Biochemist: The target is the flagellar protein FlgN from Alteromonadaceae: MTNAFEIVNQQMQQLEELSGLLSQELDAFTHRDPAKIIDIAESKVKTLTTITELDAQLSQLPNLSALKSEAKFSQLVEQCAVKLNELKTQNAVNERVIKTSLNNVTQLKQSLLSLKNANAMTYDKKGKAMTQTLGAGIKA

The starting minibinder is: VTLLEYLLELMPEGEEEEKKAEEKLEGEERERRMRKRLKRWIKREAKGRAEIAKMFKEEDGEEEEQ

Predicted complex (target, then binder):
């Protein structure tokens, strides 16, 4: 059985790996590199899954309650918490960039679909779809 | 209380009904539910990233044809 200090040290190593992946993720989205985006997403799954499994292993240790009151162990866990707060900031930046990129592409597709739908409704106005957005939207 | 709670903060968008159910639980059952929610988040994020990558790939293909 791996001791609690080794588990938390491994978690810290995984958090450092995640920080690197978040930096690479931002770069991949900035350069619109789909192959890197996919590769990084797969690596993030592995890293986050490993961290989750290490947390489960830690929670199963019989002496965990006693260790939580020890200063040396508490300091190591606090180091992980500090790192996680830094990662939260990194992730928030990435999410905003990704959301902006997605919104731009989605808005373009929505505009093209609206033009297609306006043409279809014009052709079919006598038959069925009488609903139109008045004064706005794209007409054919 | 745990690193698990901090990890869930990385994935802020929520399953609000599950969060409320988790708040009624204590101990190991709460942690089990939180880990399950986190694993679901991990998969959902990866799927979303792949979908966006696909959209970028389609955009590049259209540009090359023109």

Structural biologist: All structures and binding effects here are computed rather than measured.

Biochemist: How does the candidate with M11A and I42L bind compared with the starting design?

Structural biologist: It is predicted to bind more weakly, so neither mutation stays. Binder I42, in helix 3, rests against target V45 and L48, whereas leucine keeps only L48. Loop position 11 makes no lasting contact either way, so I suspect I42L, though the effects aren't separated.

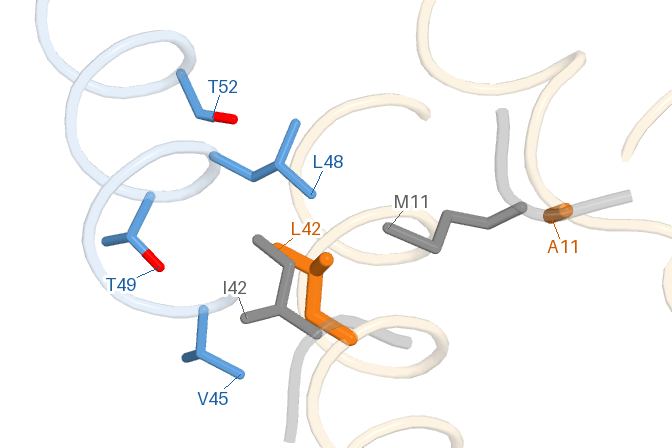
I42L and M11A with target V45, L48, T49 and T52, showing old side chains in gray, new ones in orange and target residues in blue. Dashes in these pictures mark polar contacts in a single prediction; a bond that most other predictions lack is treated as absent in the text.

Biochemist: Is the version with L10I and E45Y a better binder?

Structural biologist: No, it's modelled as poorer, and is dropped. In helix 1, isoleucine keeps a backbone hydrogen bond to target N91 and adds packing on L87. In helix 3, tyrosine trades a salt bridge with target K44 for packing and hydrogen bonds to E25 and K44. These contacts don't readily explain the decline.

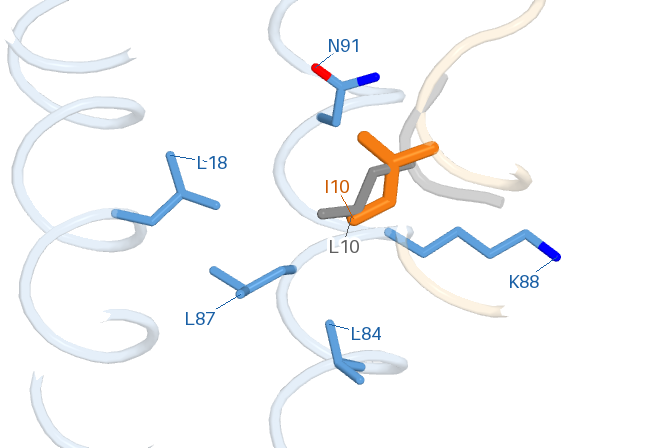
L10I with target L84, L87, K88 and N91.

Biochemist: Does F56Y outperform the working design?

Structural biologist: No, they're predicted to perform alike, so phenylalanine stays. Both rings sit in helix 3 against target R32, I37 and V105, with tyrosine exchanging F29 for P34. That largely nonpolar patch seems to accept either.

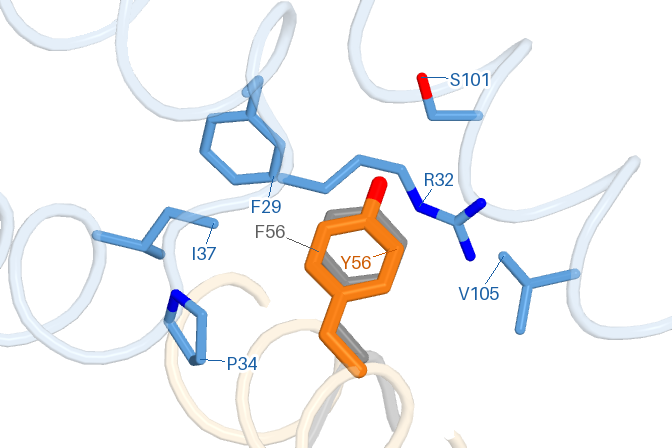
F56Y with target F29, R32, P34, I37 and V105.

Biochemist: After L38S, does the binder attach better?

Structural biologist: No, it's expected to attach less well, so leucine remains. This helix 3 residue lies against target T52, which the small, polar serine scarcely reaches. Binder L7 and R35 also lose packing, suggesting that the leucine helps seat both helices.

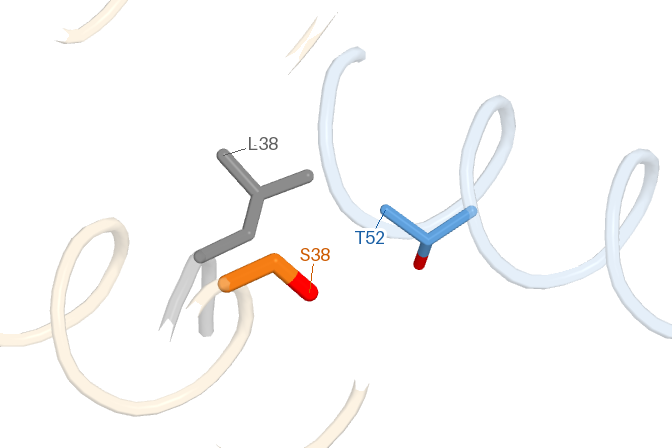
L38S with target T52.

Biochemist: Following E9Y and R49L, how does binding compare?

Structural biologist: It's predicted to be far worse, and both are discarded. Binder E9, in helix 1, pairs with target K88, while binder R49, in helix 3, bridges to target E25 and E95. Neutral replacements cannot form those salt bridges, a plausible cause. But this candidate can't be placed reliably on the target, and neither mutation can be singled out.

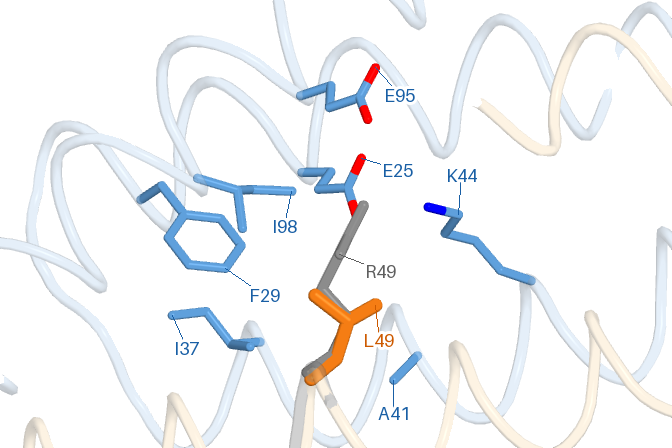
R49L with target E25, F29, A41, E95 and I98.

Biochemist: Is T2L an improvement?

Structural biologist: Yes, a predicted improvement, and it enters the working design. Threonine, in the binder's N-terminal loop, has no stable partner. Leucine nestles against target L58, K68, F73 and V77 and makes a backbone hydrogen bond to D55. Binder V1 also gains packing on target L58, S59 and L64. Covering this mostly hydrophobic patch probably anchors the loop.

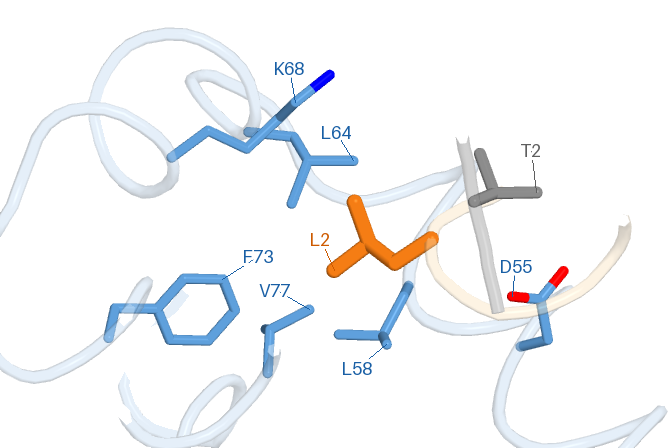
T2L with target D55, L58, K68, F73 and V77.

Biochemist: Describe how L2N binds compared with that working design.

Structural biologist: More weakly, by prediction, so leucine stays. Asparagine loses the packing and the backbone bond to target D55. It is close to leucine in size but polar like threonine, which suggests that this site needs hydrophobic character.

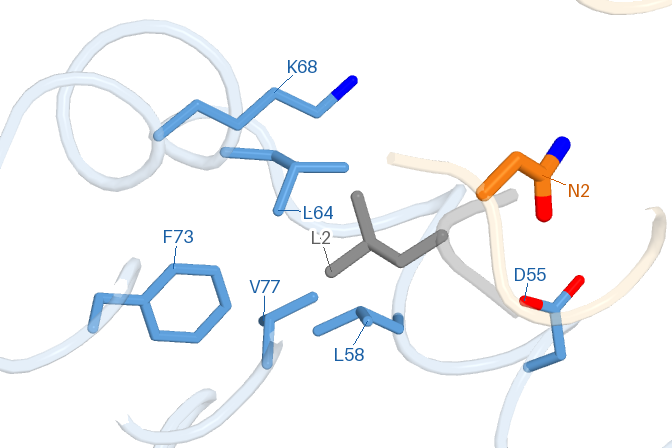
L2N with target D55, L58, K68, F73 and V77.

Biochemist: Does F56N make a better binder?

Structural biologist: No, a far poorer one in the predictions, so it's set aside. Phenylalanine presses against target F29, R32 and I37, while asparagine only grazes F29, I37 and S101. Since tyrosine is tolerated, losing the broad aromatic surface is the likely problem.

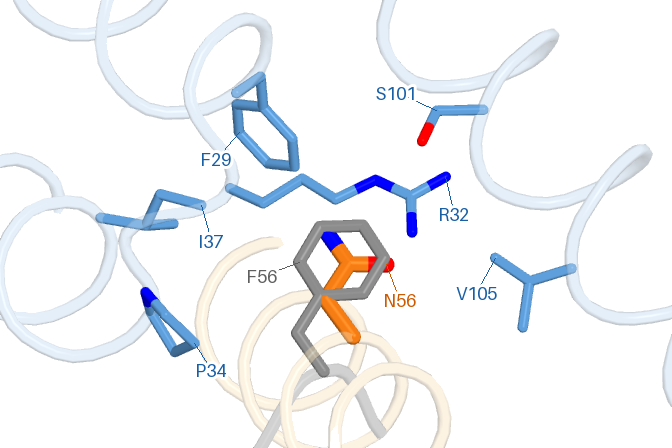
F56N with target F29, R32, I37 and S101.

Biochemist: Does L4A outperform the working design?

Structural biologist: No, it's computed to underperform badly, and isn't kept. Either residue, at the start of helix 1, merely brushes target D55, so direct contacts don't explain it. Binder V1 loses target L58 and L64, and binder L3 loses target C80, so the leucine may position the adjoining loop.

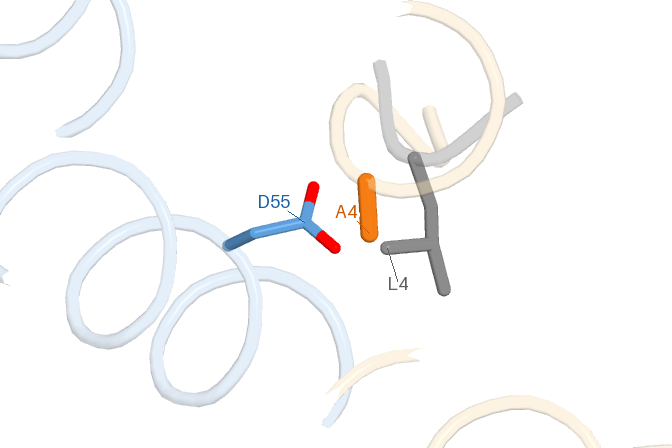
L4A with target D55.

Biochemist: With L3I and E9K, does the binder attach better?

Structural biologist: No, it's predicted to attach far less well, and both are dropped. Isoleucine in the loop keeps target Q11 and L84 but misses C80. Lysine at binder position 9 gives up the salt bridge to target K88 and brings a like charge instead. Either change could be responsible.

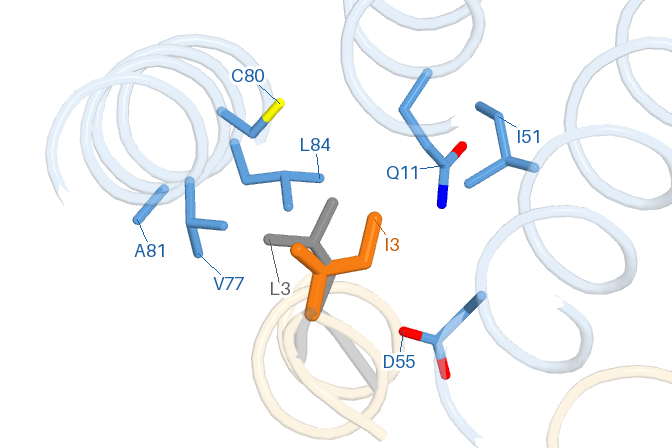
L3I with target Q11, D55, C80 and L84.

Biochemist: Following L10I alone, how does binding compare?

Structural biologist: Modelled binding is far worse, so leucine stays. In this working design it touches target L84, L87 and K88. Isoleucine retains K88 and the backbone bond to N91 but loses both leucines. Branching nearer the backbone may fit poorly, although the earlier L10I candidate declines even with L87 in reach.

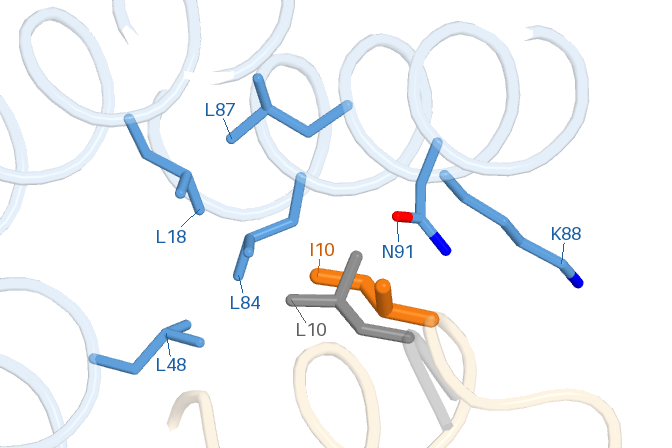
L10I with target L84, L87, K88 and N91.

Biochemist: Is K39M with D60N an improvement?

Structural biologist: Yes, it's predicted to be, and both helix 3 mutations join the working design. Lysine hardly meets target T52, whereas methionine packs against T49 and T52, perhaps suiting their methyl groups. Position 60 loses its faint contact with target R32 and P34. Methionine offers the clearer explanation, but the gain belongs to the pair.

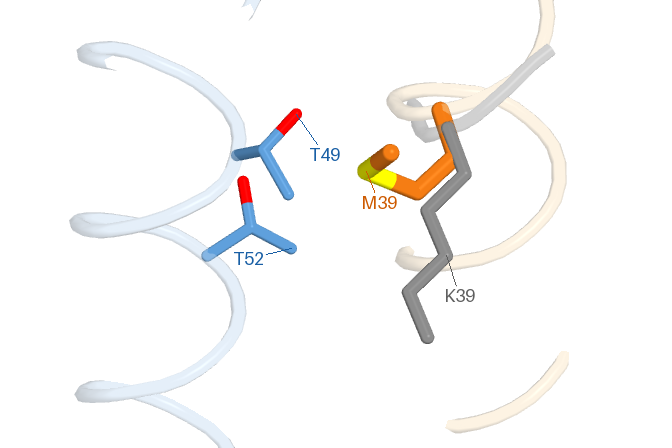
K39M with target T49 and T52.

Biochemist: How does the candidate with L4A and L38T bind by comparison?

Structural biologist: Far more weakly, according to the prediction, so both leucines remain. Position 4 still only skims target D55, and threonine, like serine earlier, loses the packing on target T52. Binder V1 again slips off target L58 and L64. L4A is very costly alone, so threonine's share is unclear.

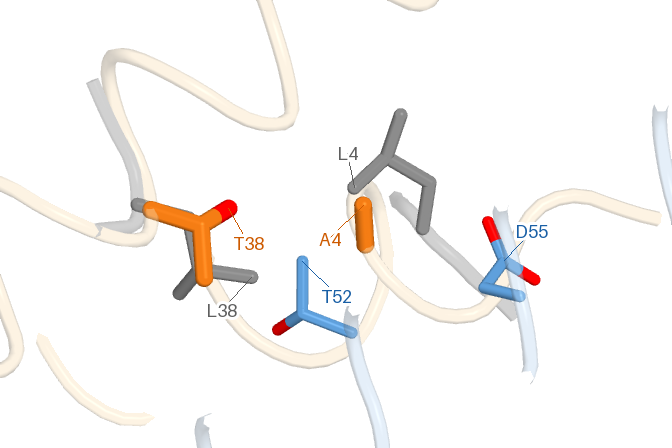
L38T and L4A with target T52 and D55.

Biochemist: Is the version with L10K and Q66Y a better binder?

Structural biologist: No, it's expected to be much poorer, and is discarded. Lysine keeps contact with target K88 but loses L84, L87 and the bond to N91. The binder's terminal position 66 has no steady partner either way. That points toward, without proving, a penalty for putting positive charge among leucines and beside another lysine.

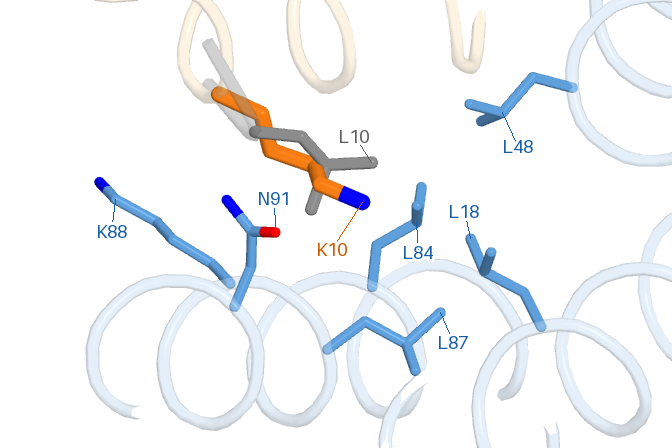
L10K with target L84, L87, K88 and N91.

Biochemist: Does K57R outperform the working design?

Structural biologist: No, their computed binding is alike, so lysine stays. Both long, positive side chains lean from helix 3 onto target P34, and arginine finds no extra partner.

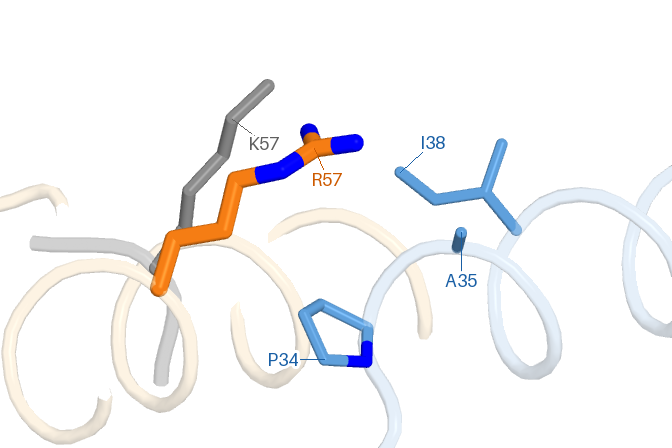
K57R with target P34, A35 and I38.

Biochemist: After E45S, does the binder attach better?

Structural biologist: No, it's predicted to attach about as before, so glutamate stays. Serine gives up the salt bridge to target K44, but also removes a negative charge near target E95, which it just grazes. Those effects may cancel.

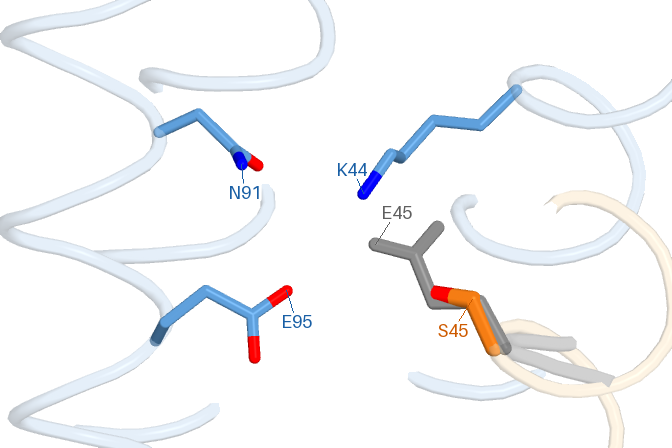
E45S with target K44, N91 and E95.

Biochemist: Which design comes out best overall?

Structural biologist: The one carrying T2L, K39M and D60N, with a confidently modelled interface and far better predicted binding than the start: VLLLEYLLELMPEGEEEEKKAEEKLEGEERERRMRKRLMRWIKREAKGRAEIAKMFKEENGEEEEQ

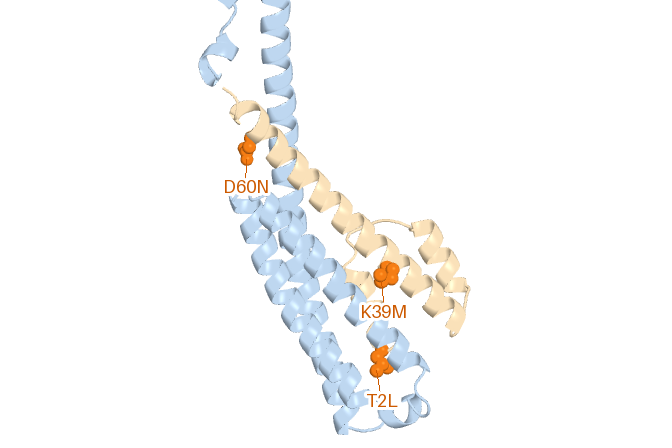
The final complex, with the target pale blue, the binder pale orange and the side chains changed by T2L, K39M and D60N as orange spheres.

Biochemist: So what does this target want from a binder?

Structural biologist: The predictions favor leucines near the binder's N-terminus: L2 against target L58, F73 and V77, L10 against target L84 and L87, and L4 apparently as indirect support. Along helix 3, they favor leucine at 38 against target T52 and an aromatic ring at 56 beside target I37.

Paired mutations give less certain support for binder L3, M39 and I42 as nonpolar contacts, and for complementary charges, with binder E9 facing target K88 and binder R49 facing target E25 and E95. Serine at binder position 45 and arginine at 57 are tolerated. The predictions argue against polar residues at 2 or 38, shrinking the side chain at 4 or 56, and assuming that isoleucine can stand in for leucine at 10.